Target, a bacterial DUF86 domain-containing protein: MELLQKLKLLEENISILENIKEHVKLEDITANKRYEWELRYGLFESIQIIIDVSCKVTSYYNLGNPKNYRECIELLGKFNYINASHIKKYISMIGLRNLLIHEYATIDSEKLYDFLNSIDDFKNFIEEIRSNI

Starting antibody Fv, with each chain numbered sequentially: VH: EVQLQESGPSLVKPSQTLSLTCSVTGDSITNNKRSWIRKFPGNKLEYMGYIRNPRNLYYHPSLKSRISITRDTSKNQYYLQLNSVTTEDTATYYCARASADYWGQGTSVTVSS VL: DIVLTQSPATLSVTPGDSVSLSCRASQSAFSLLHWYQQKSHESPRLLIKYKSTLESGIPSRFSGSGSGTDFTLSINSVETEDFGMYFCQQFWEAPTTFGGGTKLEIK

Modelled complex:
Amino acid sequence: MELLQKLKLLEENISILENIKEHVKLEDITANKRYEWELRYGLFESIQIIIDVSCKVTSYYNLGNPKNYRECIELLGKFNYINASHIKKYISMIGLRNLLIHEYATIDSEKLYDFLNSIDDFKNFIEEIRSNI
Amino acid sequence: EVQLQESGPSLVKPSQTLSLTCSVTGDSITNNKRSWIRKFPGNKLEYMGYIRNPRNLYYHPSLKSRISITRDTSKNQYYLQLNSVTTEDTATYYCARASADYWGQGTSVTVSS
Amino acid sequence: DIVLTQSPATLSVTPGDSVSLSCRASQSAFSLLHWYQQKSHESPRLLIKYKSTLESGIPSRFSGSGSGTDFTLSINSVETEDFGMYFCQQFWEAPTTFGGGTKLEIK
């Protein structure tokens, strides 16, 4: 129940991010801080959901004792709850999350807009989790 | 070359227990969820449940009181047990992997006195 | 439970025709819908996974599309080996459910 609610929020975020990718141009992000805030928070929340789900699944199925977010994702790959070939991409999301929180002033609009390419990784995560639970 | 093969009786009497085996080659049964699916006369498919490492079980709510899915990893086999069968359990039974990318050939089971 | 309603129940076509098969969900299944083909005396075969992703080894004349409640399997230029039953399956919400099937037959 709680897991499905989190995945539903991620689906909703993906839909919003897809709309941004389709209708909002880089120059709109540069010119309108409201669009920038939407993109930043959408990416942040989506990544946070993936991390939360990863660690929740690891705990629920007793896959191990992860010390950090990275290990939650690694354990999911080890037990084939996610595709092992996607582990590096999911782990790199932790780095993006940290950039959004700690180095937000140094991310320019072009770089931020490029992170819309992570939408497919968000979709893959949902598909892989639901296929294996 | 993943292969799944169902085996078991083709005829079971009402009120008895249906027991089926899925023998798997080319893949370890601990790698993915391992499912049982049945197809009734008239082409209606029902997802019965799955077993997944470690100790993750799912049963269809309508079957929960009479279904059991187990495994023997040393034989690379998993099993379906369906108690108290009726003629309405007459179907072709399939074992399947994960996202149903591999299905067994199916085994026809008739429940009849 | 998410009920999947497939239509039409039977679709009669001539080889070379392009066709669309419908699967309608009683509530959103998002993208978590698979399409299967089952020919006479064979096991189901996965064609389309996750609404629109073509399974490895499946001809490109097959494609999937749709929204969270209305899904379509399209076959561009039907070939004689395509006749048989087609099923959709959702796995967003337990219990996992299948549609009633569409029979694709030669006209």

All structures and binding effects described here are model predictions, not experimental findings.

## Trial 1: heavy R52K and light Y50Q

Swapping in heavy R52K and light Y50Q is predicted to leave the Fv a stronger binder of the target. In CDR-H2, lysine does what arginine did, hydrogen bonding to the backbone of target F79 and N80 and resting against Y81 and N132. In CDR-L2, glutamine stays against target E127 but gives up the tyrosine's hydrogen bond to S131.

Elsewhere, heavy N56 gains a bond to the target N132 backbone and light F91 reaches target E127. The smaller side chains may let their neighbours settle closer, though neither swap can be credited alone. Both enter the running best.

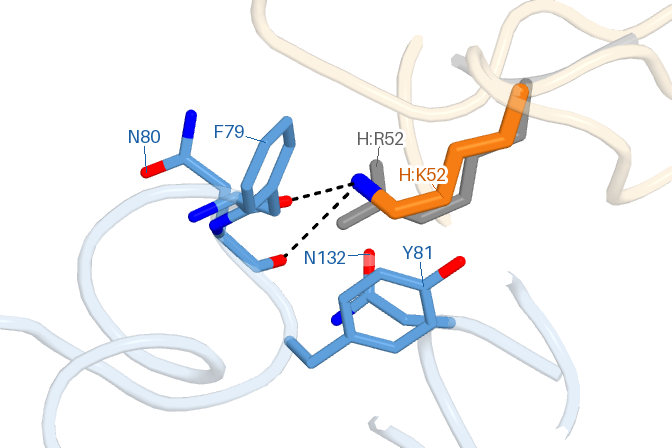
Heavy R52K beside target F79, N80, Y81 and N132, with the old side chain gray, the new one orange and the target's residues blue. Dashes in these pictures mark polar contacts in a single prediction; the description keeps to bonds found in a majority of the models.

## Trial 2: light F91L and A94I

Light F91L and A94I together render the binder neither more nor less potent in the prediction. In CDR-L3, leucine replaces the ring's contacts with target E127 and R130 with a backbone hydrogen bond to R130. Isoleucine, like alanine, only grazes R130. Heavy N32 and K33 gain bonds to the target while heavy N56 loses one, so the changes may cancel. Neither swap is kept.

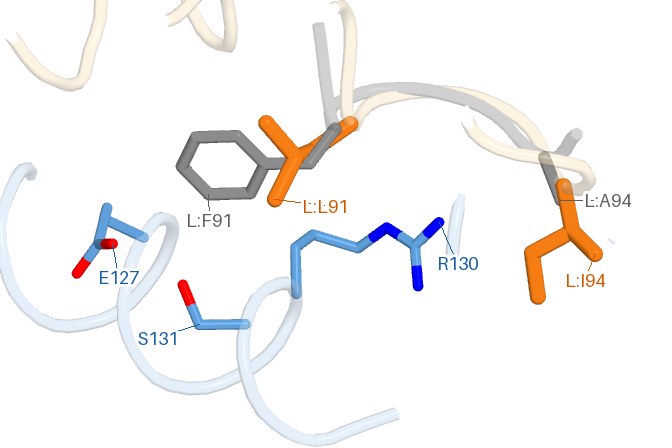
Light F91L and A94I with target E127, R130 and S131.

## Trial 3: heavy Y50F

With heavy Y50F, predicted binding goes down. Both rings lie against target I133 from CDR-H2, so the direct contact does not explain the drop. Nearby, heavy N56 loses its hydrogen bond to target Y81, suggesting that the tyrosine hydroxyl helps organize this polar patch. Tyrosine stays.

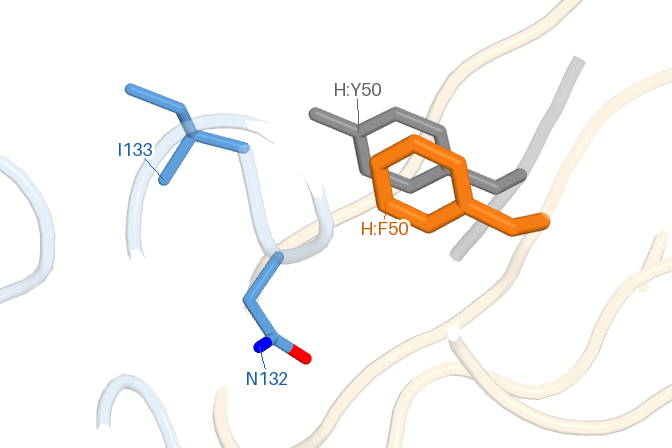
Heavy Y50F with target N132 and I133.

## Trial 4: light A94K

One would expect the light A94K variant to bind more tightly than the running best. Alanine only brushes target R130, whereas lysine reaches far enough to hydrogen bond to the backbone of target I133. That is the last residue of the target sequence, where a terminal carboxylate could favor a positive partner. The benefit apparently outweighs the like charge of nearby R130.

The heavy chain also adjusts: N31, N32 and R55 gain contacts with target F79, N80 and Y61, respectively, while heavy K33 and Y50 loosen from target N132 and I133. The swap is carried forward.

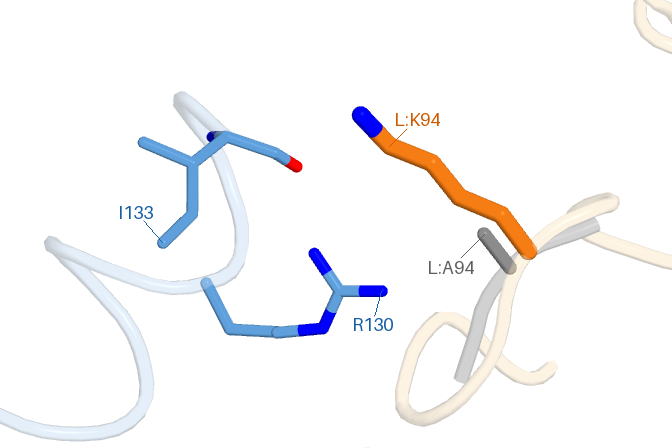
Light A94K with target R130 and I133.

## Trial 5: heavy N56Y

The heavy N56Y variant's predicted binding falls far short of the running best. In CDR-H2, asparagine sits against target Y61 and hydrogen bonds to both Y81 and the N132 backbone. Tyrosine retains only the Y61 contact, and heavy N31, N32 and K52 also lose contacts. A short amide, able to donate and accept hydrogen bonds, seems to link these target segments in a way the ring cannot. The swap is dropped.

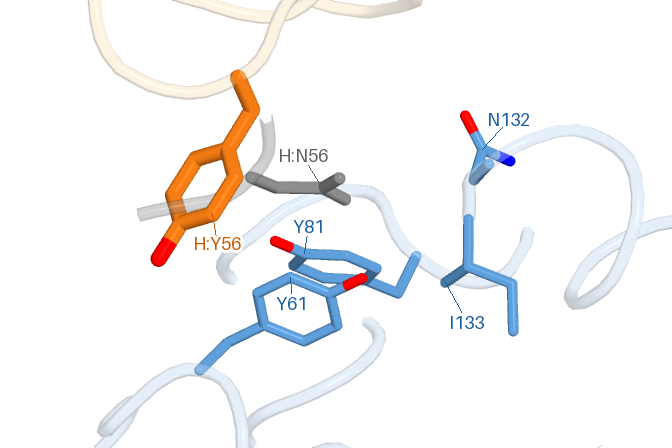
Heavy N56Y with target Y61, Y81, N132 and I133.

## Trial 6: heavy N56W

Swapping in heavy N56W is expected to leave the Fv a much weaker binder. The variant cannot be placed reliably on the target, so its contacts are unknown. Taken with the tyrosine result, this suggests that a large aromatic neither fits here nor replaces the amide's bonds to target Y81 and N132. Asparagine is retained.

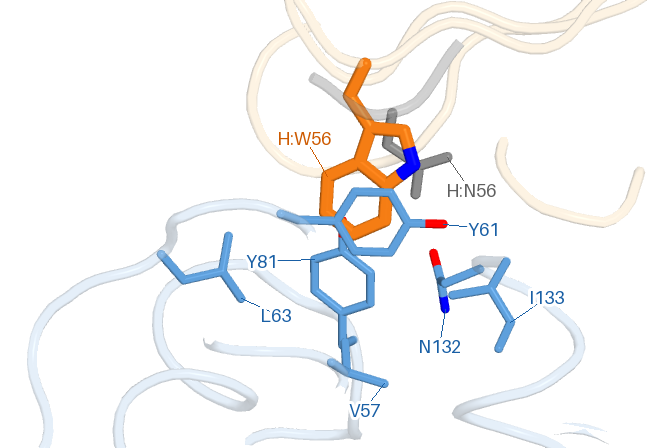
Heavy N56W, laid onto the earlier design's pose, with target V57, Y61, L63, Y81, N132 and I133.

## Trial 7: heavy D101Y

Heavy D101Y renders the binder more potent in the model. The CDR-H3 aspartate makes no lasting contact with the target, while the longer tyrosine hydrogen bonds to target E127. A neutral donor suits a glutamate, and removing a negative charge from its vicinity may help too. The swap joins the running best.

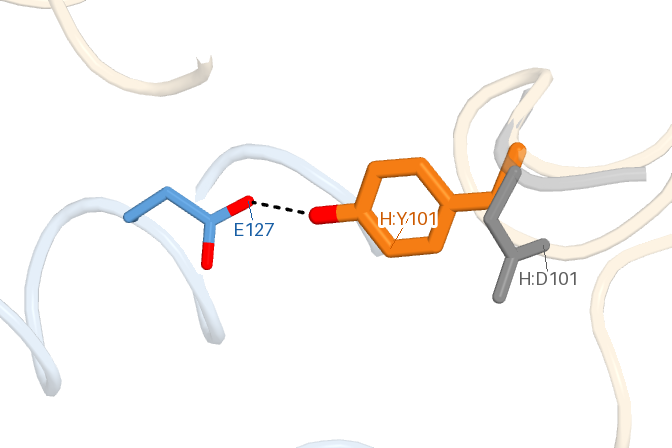
Heavy D101Y with target E127.

## Trial 8: heavy P54A and light S31Y

When heavy P54A and light S31Y are made together, computed binding goes down sharply. The CDR-H2 proline rests on target L63 and F79, and alanine holds neither. The CDR-L1 serine hydrogen bonds to target E11 through both backbone and side chain. Tyrosine trades those bonds for contact with target E11 and K123 and a bond to the K123 backbone.

Light Q50 gains a bond to target E127, but heavy N31, heavy N32 and light L32 all lose contacts. Either the lost nonpolar contact or the lost E11 bonds could be responsible. Both swaps are discarded.

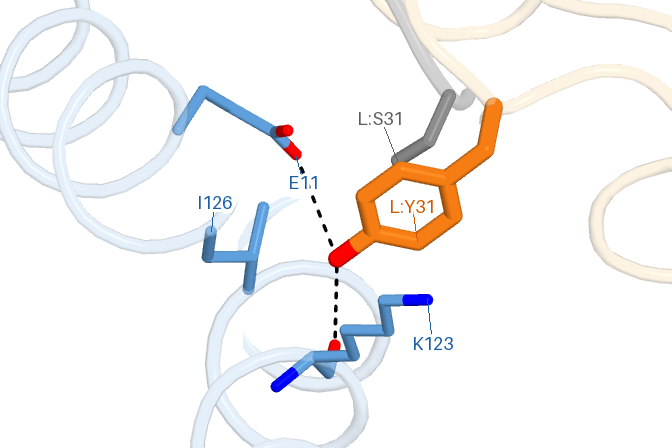
Light S31Y with target E11, K123 and I126.

## Trial 9: heavy A98D

The heavy A98D variant would be expected to bind more weakly than the running best. Alanine in CDR-H3 has no persistent target contact, and aspartate only skims target S131. Heavy N31 and N32 lose their bonds to target K78 and N80. A carboxylate near the interface without a partner plausibly costs more than it returns. Alanine stays.

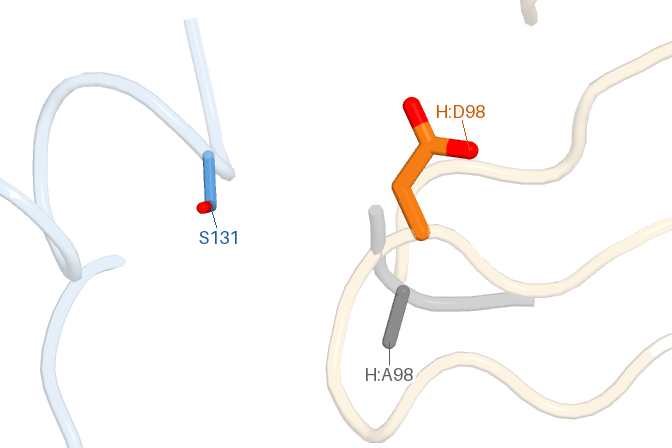
Heavy A98D with target S131.

## Trial 10: light K94E

In the prediction, the light K94E variant underperforms the running best by a wide margin. Glutamate might seem a natural partner for target R130, but it makes only marginal contact with R130 and I133. It also cannot donate lysine's hydrogen bond to the I133 backbone, and heavy N31 and N32 lose their hold on the target. With alanine and isoleucine also making little contact here, the useful feature appears to be a long, positive donor. Lysine is kept.

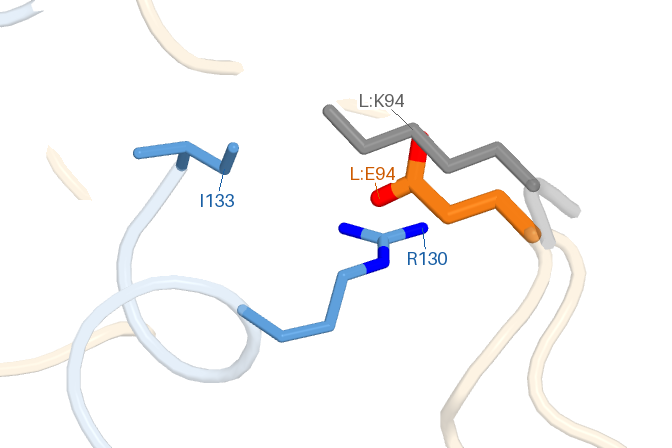
Light K94E with target R130 and I133.

## Trial 11: heavy N31Y

Swapping in heavy N31Y leaves a binder that is modelled as weaker. Both residues touch target F79 from CDR-H1, but only asparagine hydrogen bonds to the target K78 backbone. Heavy P54 also leaves target L63 and F79, and heavy K52 leaves target N132, so the ring may displace the adjacent CDR-H2. The swap is not retained.

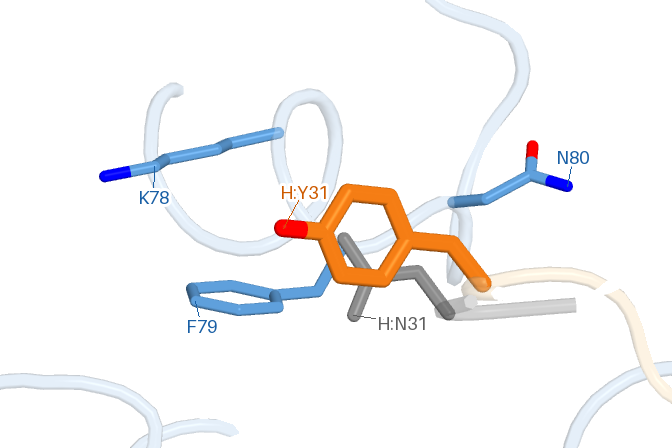
Heavy N31Y with target K78, F79 and N80.

## Trial 12: light L32Y

Light L32Y makes the binder less potent, as predicted by the model. Leucine in CDR-L1 fits against target I126 and R130. Tyrosine keeps I126 and adds target E11 and E127, including a hydrogen bond to E11, but leaves R130. The heavy chain gains contacts around target Y81, N132 and I133 while losing others at K78, F79 and N80. The larger ring may shift the whole Fv, offsetting its local gains. Leucine remains.

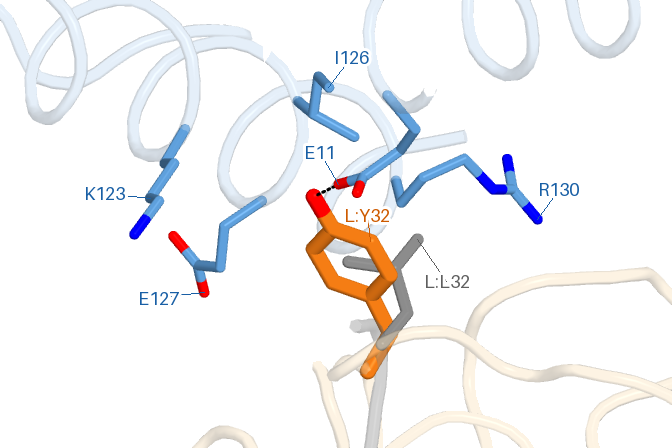
Light L32Y with target E11, K123, I126, E127 and R130.

## Trial 13: heavy Y50R, heavy R55Q and light W92F

With heavy Y50R, heavy R55Q and light W92F, predicted binding goes down steeply. In the running best, heavy Y50 lightly touches target N132 and I133, and heavy R55 lies against target Y61. Light W92, in CDR-L3, covers target L4, L7 and K8 and bonds to R130 through its backbone.

The variant yields no trustworthy placement on the target. A smaller ring could cover less of the leucine patch, but the three effects cannot be separated. None of the swaps is kept.

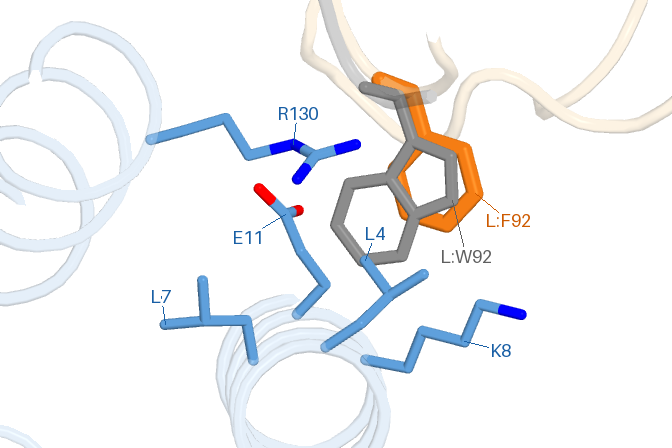
Light W92F with target L4, L7, K8, E11 and R130.

## Trial 14: light L32V

One would expect the light L32V variant to bind much more weakly than the running best. Leucine sits firmly against target I126 and R130, whereas the shorter valine scarcely reaches them or E11. Heavy N31 also loses its bond to target K78. Since tyrosine loses ground too, this site seems to favor leucine's intermediate size and shape. The running best is unchanged.

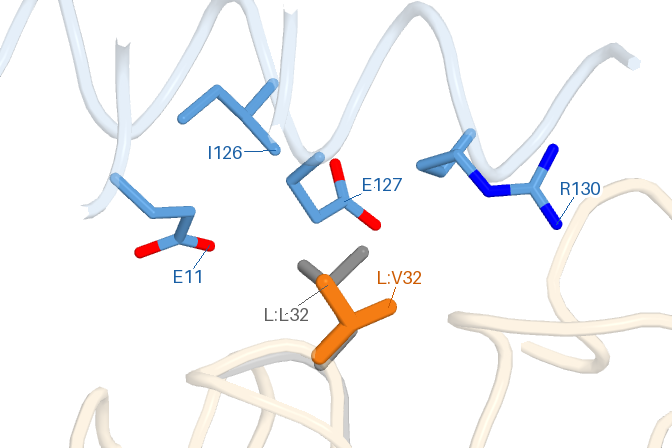
Light L32V with target E11, I126, E127 and R130.

## Trial 15: heavy R34L, light F30L and light E55H

The variant with heavy R34L, light F30L and light E55H is predicted to outperform the running best. At light 30 in CDR-L1, leucine preserves the phenylalanine's contacts with target K8 and E11. Heavy 34 in CDR-H1 and light 55 in CDR-L2 make no sustained target contact before or after. Light W92 gains contact with target R130, while heavy R55 leaves target Y61. These small shifts do not clearly explain the gain or single out one swap. All three are carried forward.

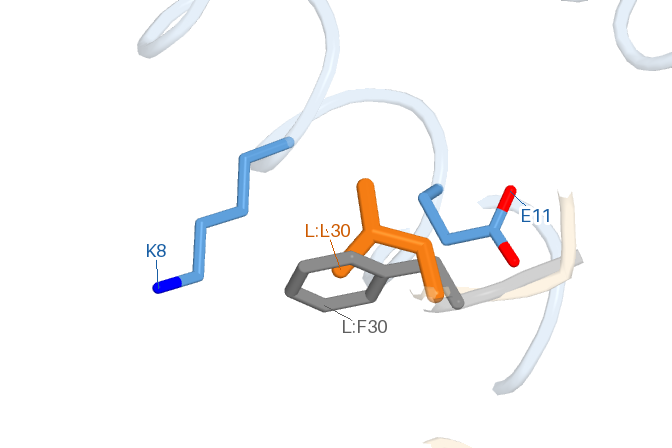
Light F30L with target K8 and E11.

## The final design

The trial 15 design is the best overall, with a confidently modelled interface and predicted binding far above that of the start. It carries heavy R34L, R52K and D101Y, and light F30L, Y50Q, E55H and A94K.

Final sequence: VH: EVQLQESGPSLVKPSQTLSLTCSVTGDSITNNKLSWIRKFPGNKLEYMGYIKNPRNLYYHPSLKSRISITRDTSKNQYYLQLNSVTTEDTATYYCARASAYYWGQGTSVTVSS VL: DIVLTQSPATLSVTPGDSVSLSCRASQSALSLLHWYQQKSHESPRLLIKQKSTLHSGIPSRFSGSGSGTDFTLSINSVETEDFGMYFCQQFWEKPTTFGGGTKLEIK

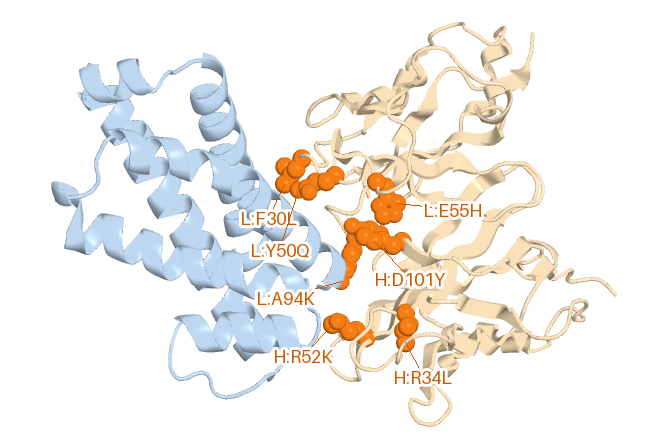
The final complex, with the target pale blue, the binder pale orange and the side chains that differ from the start shown as orange spheres.

## What this target wants

The predictions favor hydrogen bond donors around the target's C-terminal end and the loop at F79 to Y81. Light K94 serves the target I133 backbone, heavy Y101 serves target E127, and heavy K33 and S99 serve target S131. Heavy K52 binds the backbone of target F79 and N80. Short amides suit heavy 31, beside that loop, and heavy 56, which links target Y81 to N132.

On the target's helices, the predictions favor leucine at light 32, against I126 and R130. The best design also keeps aromatics at light 91 and 92, around target R130, with W92 extending to L4 and K8. Light L30 and S31 meet target E11, and light Q50 meets K123 and E127. These last five choices are not tested singly.

The predictions disfavor bulky rings at heavy 31 and 56, tyrosine or valine at light 32, acids at light 94 and heavy 98, and removal of the heavy Y50 hydroxyl.